# Side-chain chemistry at a nanobody–toxin interface

A largely helical surface that mixes acidic, polar and hydrophobic groups poses a problem for a binder: covering the oily patches sheds water favorably, but burying a polar neighbor is costly unless it gains a partner. The site studied here was such a surface, on a type II toxin-antitoxin system RelE/ParE family toxin from Aequorivita. All structures and outcomes below were computed, and none was tested by experiment.

Target sequence: MDFNLEFSREADIEFNTIDCFFCAIGVGARFHKDFHLQMMRIQSNPFQFQVRYGDIRIVHLKDFKYSIHYNVVNETITVLRILNQHQSY

Starting nanobody (VHH): QVQLVESGGGLVQAGGSLRLSCAASRRTSSIKSMAWFRQAPGKEREFVAKITWSSGSTTYGDSVKGRFTISRDNAEYLVYLQMDSLKPEDTAVYYCAASQLYYASGYPELYDYWGQGTQVTVSS

The two are predicted to dock like this:
């Protein structure tokens, strides 16, 4: 089953900001690898992670304290936000 | 198959400006981001700038922030690099690249399509 993947404007900006920060402190490649791994898990089965509020699902990065917030509508995965795990929803 | 063609390179004196262009041979919705990289002789390929197609969001390498500007023309699948306040250290072959990933960043291995490059030479 193939899902279309989209990023919201907020998520696109958040990714670039976070990636730039981690690159500046020397761990950008590790962040990107972790992020890409979680994106592959989402795309392989977007329903494997529980809905938290409304239609939003959350996946945590393995080695970084960030979470990917996404939904699935009509076979489209939309990454909505990429937030620090200590932030309120 | 998408082919990328760079243009606009050349010789310029330090402090001058150049504008590079990159055109895709085919318009395709599968391209999600485009970037410029550069490579000076004896050095590894260096990230210069990226633009995300849908949002227009941009990211720059530290060595070019404030001097270079990436922009796009969505209707034409064209990407530009405006290079101002050029320095001899900016001398390199500049490559246009495109990725099918929204989150491709400064990592060349994440770009699926590459141009053949255009030479930029900045004299003192």
């Amino acid at each position: 089953m193939d899902f279309n993947l989209e990023f919201s404007r907020e998520a696109d900006i958040e990714f670039n900001t976070i990636d730039c920060f981690f690159c500046a402190i020397g761990v950008g490649a590790r962040f990107h690898k972790d992020f890409h791994l979680q994106m592959m898990r989402i795309q392989s089965n977007p329903f494997q992670f529980q809905v938290r509020y409304g239609d939003i699902r959350i996946v945590h990065l393995k080695d970084f304290k960030y979470s990917i917030h996404y939904n699935v509508v009509n076979e489209t995965i939309t990454v909505l936000r990429i937030l620090n795990q200590h932030q309120s929803y | 198959q998408v082919q990328l063609v760079e243009s606009g390179g050349g010789l310029v004196q330090a402090g001058g400006s150049l504008r590079l262009s990159c055109a895709a041979s085919r318009r395709t919705s599968s391209i999600k981001s485009m970037a410029w990289f550069r490579q000076a002789p004896g050095k590894e390929r260096e990230f210069v700038a990226k633009i995300t197609w849908s949002s227009g969001s941009t990211t720059y390498g530290d060595s070019v922030k404030g001097r270079f500007t990436i922009s796009r023309d969505n209707a034409e699948y064209l990407v530009y690099l405006q290079m101002d306040s050029l320095k001899p250290e900016d001398t390199a072959v500049y490559y246009c690249a495109a990725s099918q990933l929204y989150y491709a960043s400064g990592y060349p291995e994440l770009y699926d399509y590459w141009g053949q490059g255009t030479q930029v030479t900045v004299s003192s």

Residues were numbered sequentially along each chain, without an antibody numbering scheme. Every swap was made in the nanobody, and each mutant was built from and compared with the working design, the best obtained up to that point. The starting sequence could not be placed reliably on the toxin.

## T59L, S105G and L110F

The first mutant combined T59L in CDR2 with S105G and L110F in CDR3, and was predicted to be highly advantageous. A defined complex emerged, with Leu59 against the target's Asn16, Gly105 grazing its Asp19, and Phe110 resting on its His32 and His36. The two larger hydrophobic side chains plausibly supplied useful contact surface, although this mutant could not apportion the credit. It became the working design.

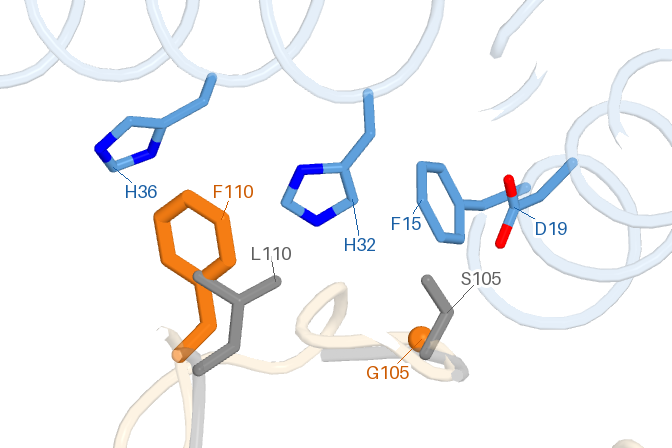
L110F and S105G near target Phe15, Asp19, His32 and His36, with old side chains in gray, new ones in orange and target residues in blue. Here and below, any dashes link polar atoms that lie close in one sampled model; only those that persist from model to model count as bonds in the text.

## Y103Q

The CDR3 swap Y103Q was expected to hurt severely. Tyr103 had nestled among the target's Phe7, Phe15, His32, Phe35, His36 and Met39, hydrogen bonding to His36 and, through its backbone, to His32. With glutamine, no reliable complex was found. A flexible amide probably could not replace a broad ring in such aromatic surroundings, and tyrosine stayed.

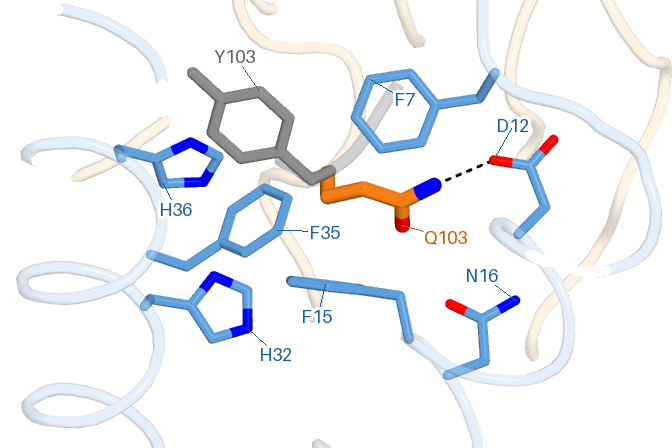
Y103Q with target Phe7, Asp12, Phe15, Asn16, His32, Phe35 and His36.

## K32E, S55G and L59F

Together, K32E in CDR1 and S55G and L59F in CDR2 were predicted to be very damaging. Phe59 extended from the target's Asn16 to Cys20, but Glu32 lost a faint contact with Leu5 and Gly55 lost serine's hydrogen bond to Asp12. The binder's Thr52 also left Asp12, while Ser57 and Tyr102 bonded to it instead. This rearrangement may have been costly, though no single swap could be blamed. None was kept.

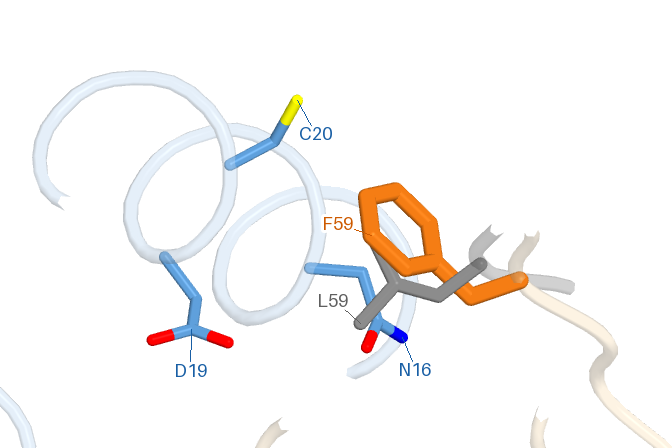
L59F beside target Asn16, Asp19 and Cys20.

## L59G, Y102A and Y107F

Combining L59G with the CDR3 swaps Y102A and Y107F was expected to hurt. Each removed something: Gly59 no longer covered the target's Asn16, Ala102 kept Phe7 but lost Glu6, and Phe107 could not hydrogen bond to Asp19 or the Gly28 backbone. A new salt bridge from the binder's Lys50 to Asp19 apparently did not compensate, and the mutant was discarded.

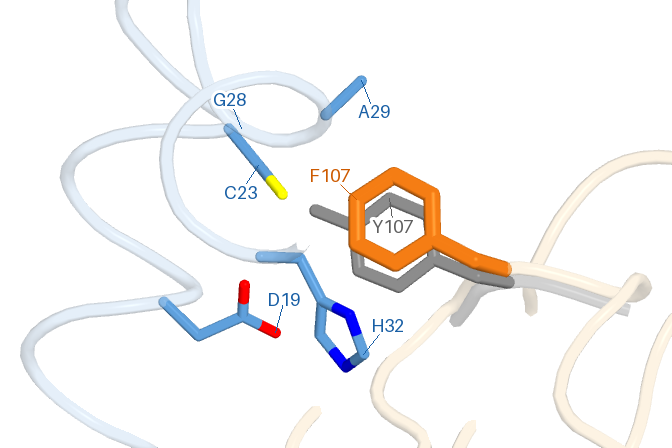
Y107F with target Asp19, Cys23, Gly28, Ala29 and His32.

## S55K

On its own, S55K was predicted to be strongly damaging. Although lysine might seem a natural partner for the target's Asp12, it bonded to the Phe7 backbone instead. Both Ser55's hydrogen bond and the contacts of binder Thr52 with Asp12 disappeared. A short hydroxyl side chain seemed to suit the geometry better, and serine remained.

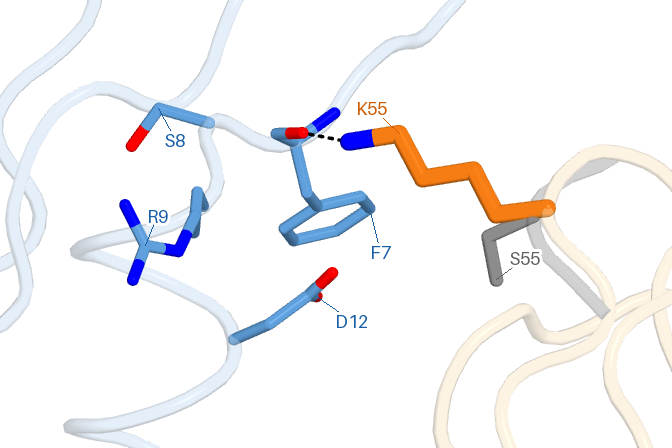
S55K near target Phe7, Ser8, Arg9 and Asp12, with the old binder superimposed on the new pose.

## S57T

The CDR2 swap S57T was expected to help. Ser57 had hydrogen bonded to the target's Asn16, whereas Thr57 bonded to Arg9 and Asp12 and leaned against Asp12 and Ile13. Threonine retains the hydroxyl and adds a methyl group, which probably gave a closer fit to this helix. The swap entered the working design.

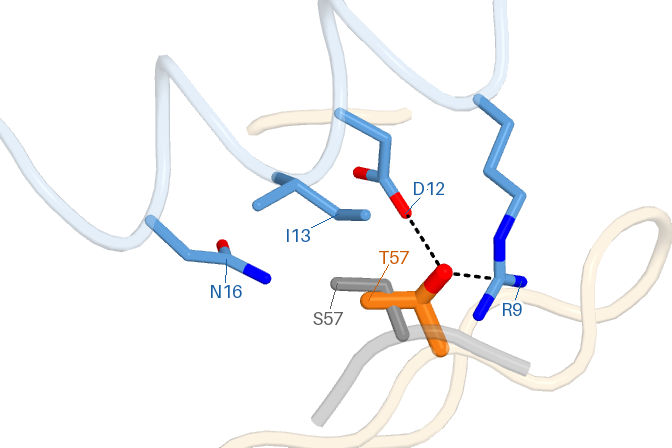
S57T with target Arg9, Asp12, Ile13 and Asn16.

## Y107F

Made alone, Y107F was predicted to be damaging. The ring still lay over the target's Gly28, Ala29 and His32 and now reached Cys23, but the hydrogen bonds to Asp19 and the Gly28 backbone were gone. Since the two side chains differ only by a hydroxyl, those bonds were the likely reason to prefer tyrosine, which was retained.

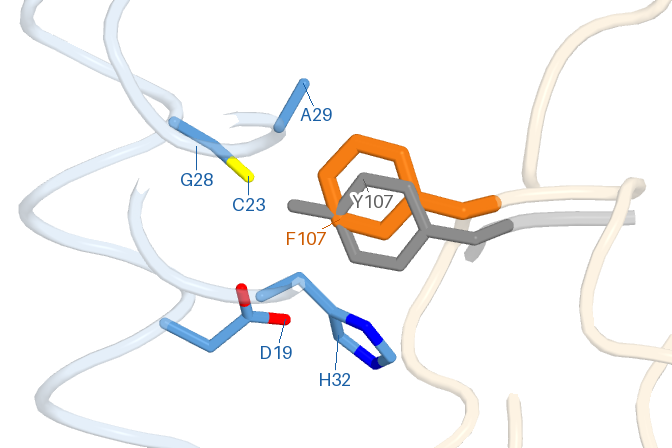
Y107F among target Asp19, Cys23, Gly28, Ala29 and His32.

## G105A

Adding a methyl group through G105A was predicted to be advantageous. Gly105 had no persistent partner in the working design, while Ala105 brushed the target's Phe15 and Asp19. Meanwhile the binder's Thr57 lost its hydrogen bonds to Arg9 and Asp12, so the contacts explained the gain poorly. Alanine may have filled a small gap or stiffened CDR3, and it was carried forward.

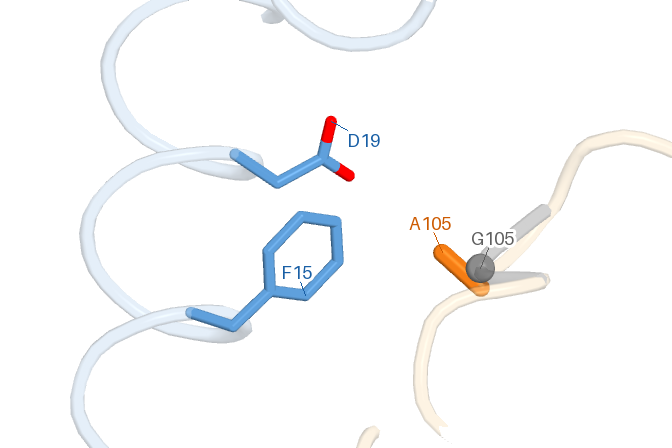
G105A beside target Phe15 and Asp19.

## T52S, L59T and F110L

This mutant joined T52S in CDR2 to the reversions L59T and F110L, and was expected to hurt badly. Ser52 kept the hydrogen bond to the target's Asp12 but lost threonine's snug contact, and the binder's Lys50 lost its salt bridge there. Thr59 only skimmed Asn16, as Leu110 did His32 and His36. Smaller side chains apparently loosened several parts of the interface at once, and all were rejected.

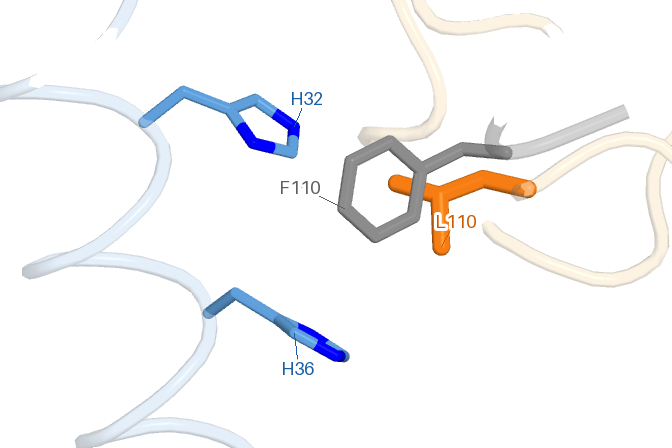
F110L with target His32 and His36.

## F110L

By itself, F110L was predicted to be severely damaging. Phe110 had covered the target's His32 and His36, whereas leucine made only a glancing contact with His32. A flat aromatic face probably suited the imidazole rings better than a branched aliphatic group. This isolated the value of one swap from the first mutant, and Phe110 was kept.

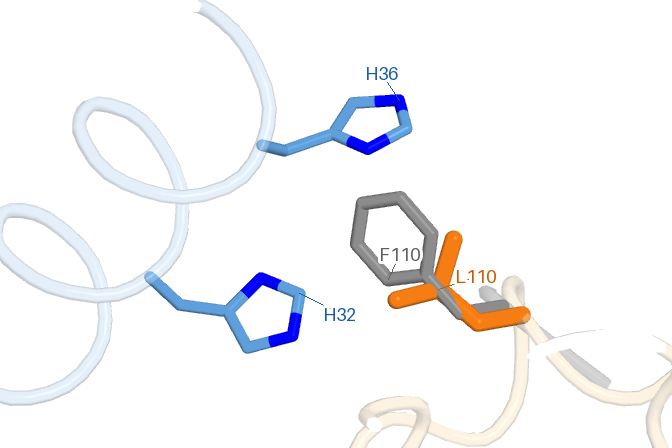
F110L next to target His32 and His36.

## Y107H

The Y107H mutant was expected to hurt. Histidine preserved the hydrogen bond to the target's Asp19 and contact with His32, but lost Ala29 and the bond to the Gly28 backbone. The binder's Tyr102 also stopped bonding to Glu6. Taken with the phenylalanine result, this suggested that position 107 needed both tyrosine's reach and its polar tip, so it was left unchanged.

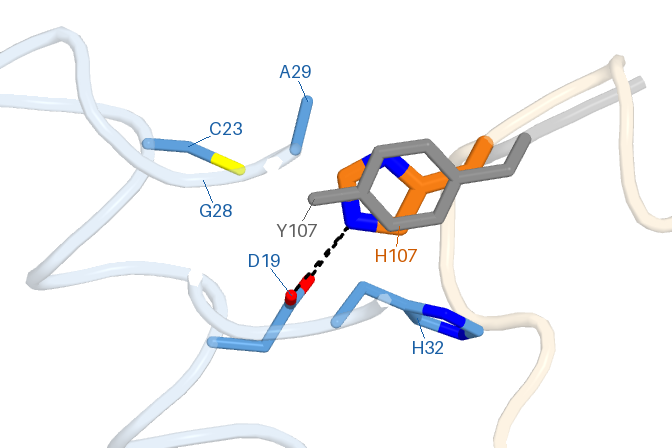
Y107H with target Asp19, Cys23, Gly28, Ala29 and His32.

## T58L, L59F and Y103I

The set of T58L, L59F and Y103I was predicted to be highly damaging, and yielded no dependable complex. In CDR2, Thr58 had grazed the target's Asn16 and Leu59 had rested on it. Losing the Tyr103 ring was the likeliest cause, given the glutamine result, but the other swaps could have contributed. The working design stood.

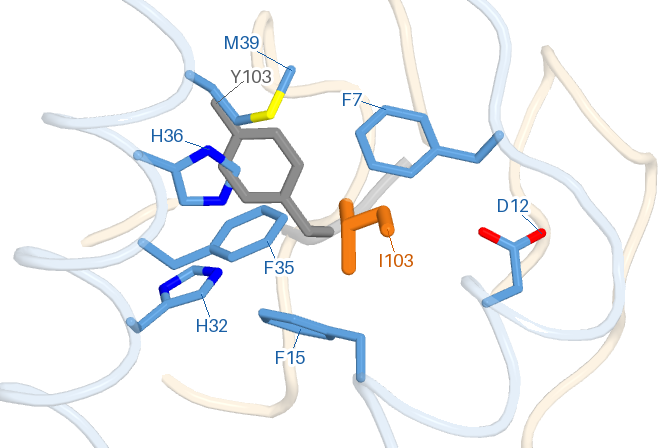
Y103I with target Phe7, Asp12, Phe15, His32, Phe35, His36 and Met39.

## K32G

Removing a CDR1 side chain through K32G was expected to hurt greatly. The binder's Lys32 had made only light contact with the target's Leu5 and Glu6, too little to explain the result. With glycine, however, Tyr102 lost its hydrogen bond to target Glu6 and Tyr107 its bond to Asp19. Lysine may have supported CDR3 indirectly, consistent with the poor outcome of the mutant containing K32E, and it was retained.

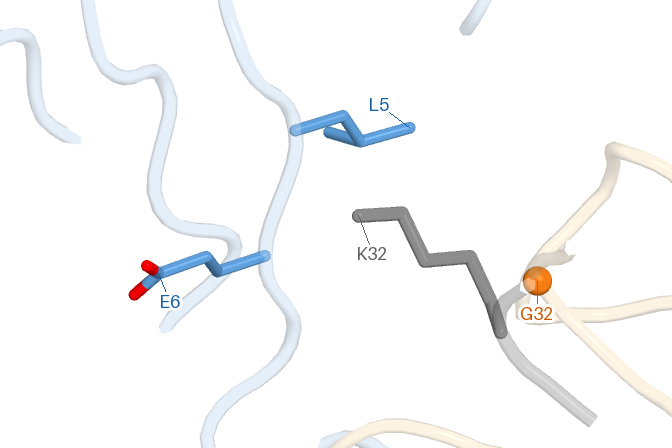
K32G near target Leu5 and Glu6.

## L101K, Y103I and Y107L

Three CDR3 swaps, L101K, Y103I and Y107L, were together predicted to be very damaging. The binding arrangement became uncertain. Leu101 had only brushed the target's His36, but both tyrosines had combined ring contacts with side-chain hydrogen bonds, which aliphatic replacements cannot do. That double loss probably dominated, and the mutant was set aside.

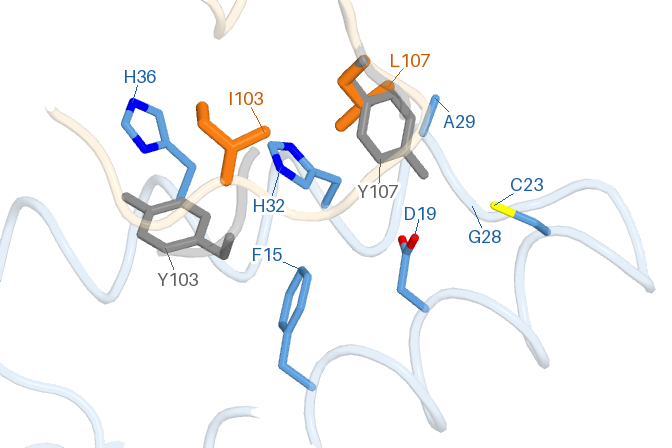
Y103I and Y107L superimposed on the earlier design's pose, with target Phe15, Asp19, Cys23, Gly28, Ala29, His32 and His36.

## Y107F

With Ala105 now present, Y107F was expected to hurt. The ring stayed against the target's Ala29 and His32 but again gave up the bonds to Asp19 and the Gly28 backbone. The binder's Lys50 also traded its Asp12 salt bridge for a hydrogen bond to Asn16. The hydroxyl thus appeared useful in both backgrounds, and tyrosine stayed.

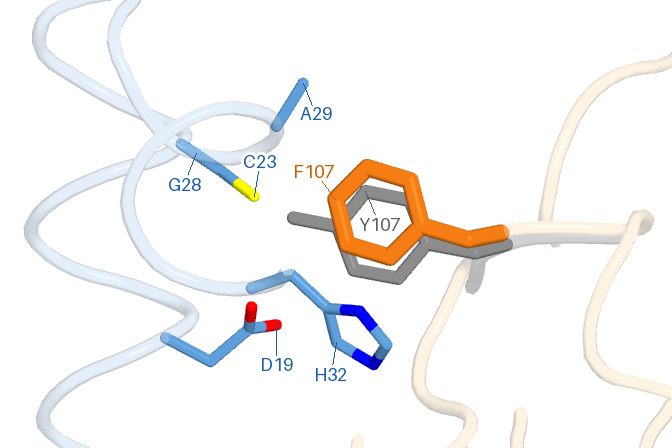
Y107F beside target Asp19, Cys23, Gly28, Ala29 and His32.

## L59W, L101F and Y107F

Combining L59W, L101F and Y107F was predicted to be strongly damaging, and no credible complex remained. Y107F alone had been less harmful, which implicated the larger rings as well. They may have crowded the target's Asn16 and His36, where the leucines had sat, although this could not be confirmed. None was adopted.

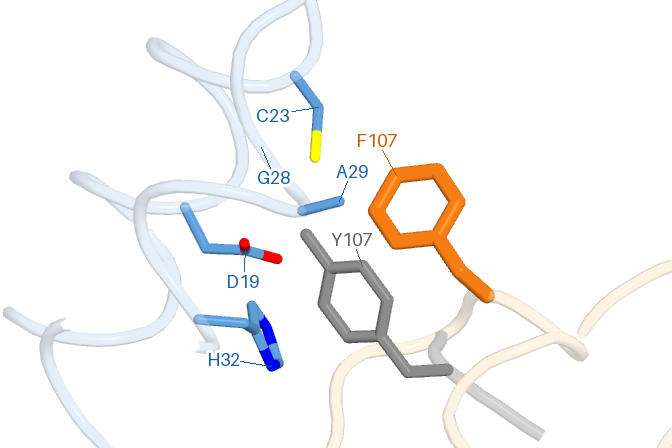
Y107F with target Asp19, Cys23, Gly28, Ala29 and His32.

## T58K, Y102W and A104S

The mutant carrying T58K, Y102W and A104S was expected to hurt. Lys58 and Ser104, like their predecessors, merely skimmed the target's Asn16 and His32, respectively. Trp102 spread across Phe7, Ala11, Asp12, Phe15, Phe35 and Val79, but lacked tyrosine's hydrogen bond to Glu6. The binder's Tyr103 lost target Phe7, and Lys50 lost its salt bridge. The broader ring may have displaced useful interactions, and the swaps were dropped.

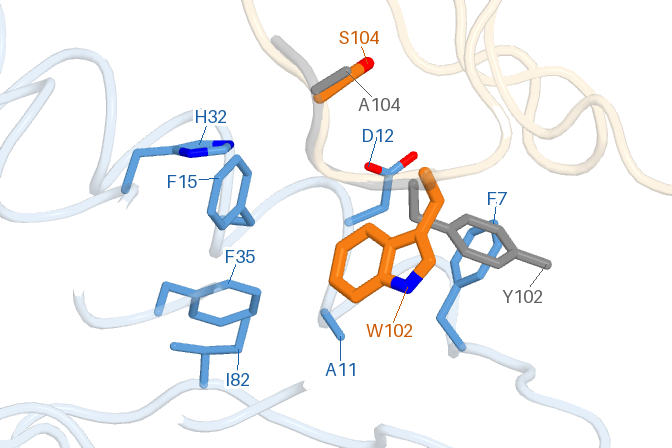
Y102W and A104S with target Phe7, Ala11, Asp12, Phe15, His32, Phe35 and Ile82.

## S55G, L59T and F110L

Together, S55G, L59T and F110L were predicted to be severely damaging. The nanobody could no longer be positioned with confidence, having lost the side chains that bonded to the target's Asp12 and covered Asn16, His32 and His36. F110L had been very costly alone, so the share of the other swaps was unclear. The working design was unchanged.

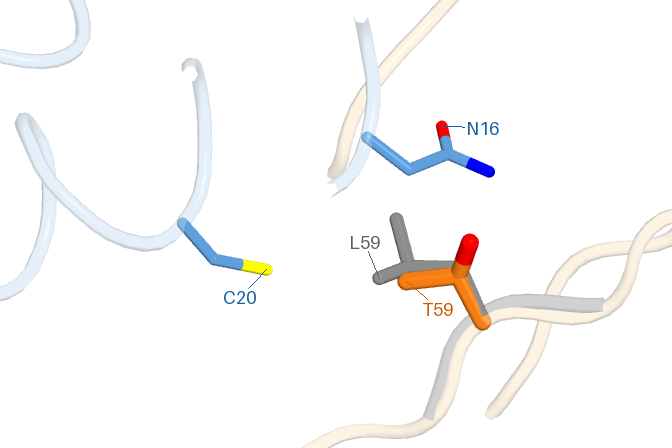
L59T superimposed on the earlier design's pose, with target Asn16 and Cys20.

## Y103R

The swap Y103R was expected to hurt severely, and left no trustworthy complex. Arginine is long and has a planar tip, but it would bring charge among the target's phenylalanines and Met39. As with glutamine and the isoleucine-containing mutants, the missing aromatic ring was a plausible cause. Tyrosine was kept.

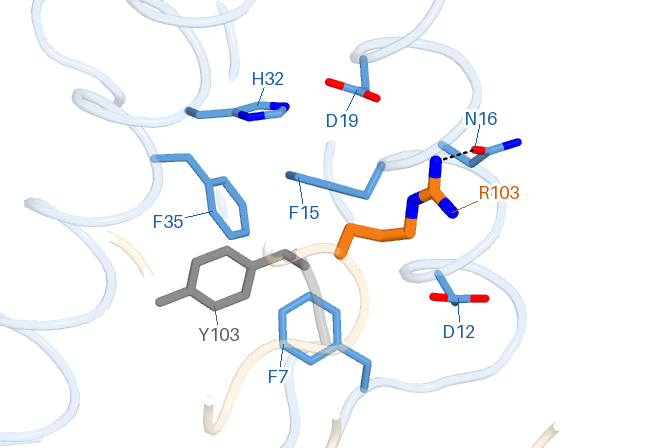
Y103R with target Phe7, Asp12, Phe15, Asn16, Asp19, His32 and Phe35.

## The resulting design

The best design was the G105A mutant, which differed from the start by S57T, T59L, S105A and L110F. It was predicted to be far better than the starting nanobody, with a confidently modelled interface.

Final sequence: QVQLVESGGGLVQAGGSLRLSCAASRRTSSIKSMAWFRQAPGKEREFVAKITWSSGTTLYGDSVKGRFTISRDNAEYLVYLQMDSLKPEDTAVYYCAASQLYYAAGYPEFYDYWGQGTQVTVSS

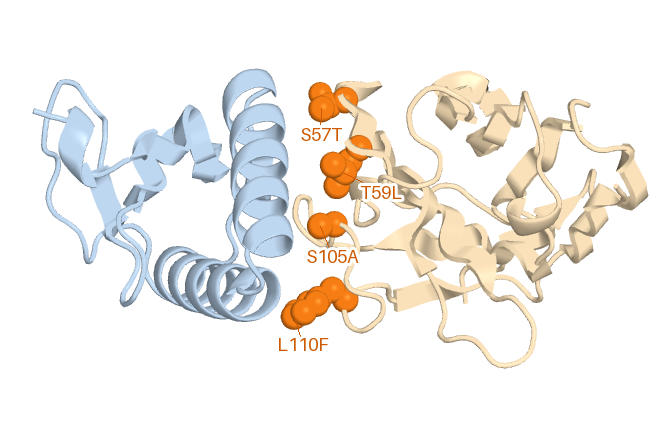
The whole final complex, with the target in pale blue, the binder in pale orange and side chains that differ from the start as orange spheres.

## What the target wanted from a binder

The predictions favored an aromatic CDR3. Tyr103 occupied the hydrophobic patch around the target's Phe7, Phe15, Phe35 and Met39, and Phe110 covered its His32 and His36. Tyr107 offered a long ring with a hydroxyl for target Asp19 and the Gly28 backbone, while Tyr102 met Glu6 and Phe7. Alanine was preferred to glycine at binder position 105.

In CDR2, the models favored small hydroxyl-bearing residues, Thr52, Ser55 and Thr57, gathered around the target's Asp12, with Lys50 supplying a salt bridge. Leu59 covered target Asn16, although that position was never varied alone.

The predictions argued against non-aromatic residues at binder positions 103 and 110, phenylalanine or histidine at 107, lysine at 55, and removal of the binder's Lys32, however slight its direct contact. Mutants with bulkier rings at 59, 101 or 102 also fared worse, though always alongside other swaps.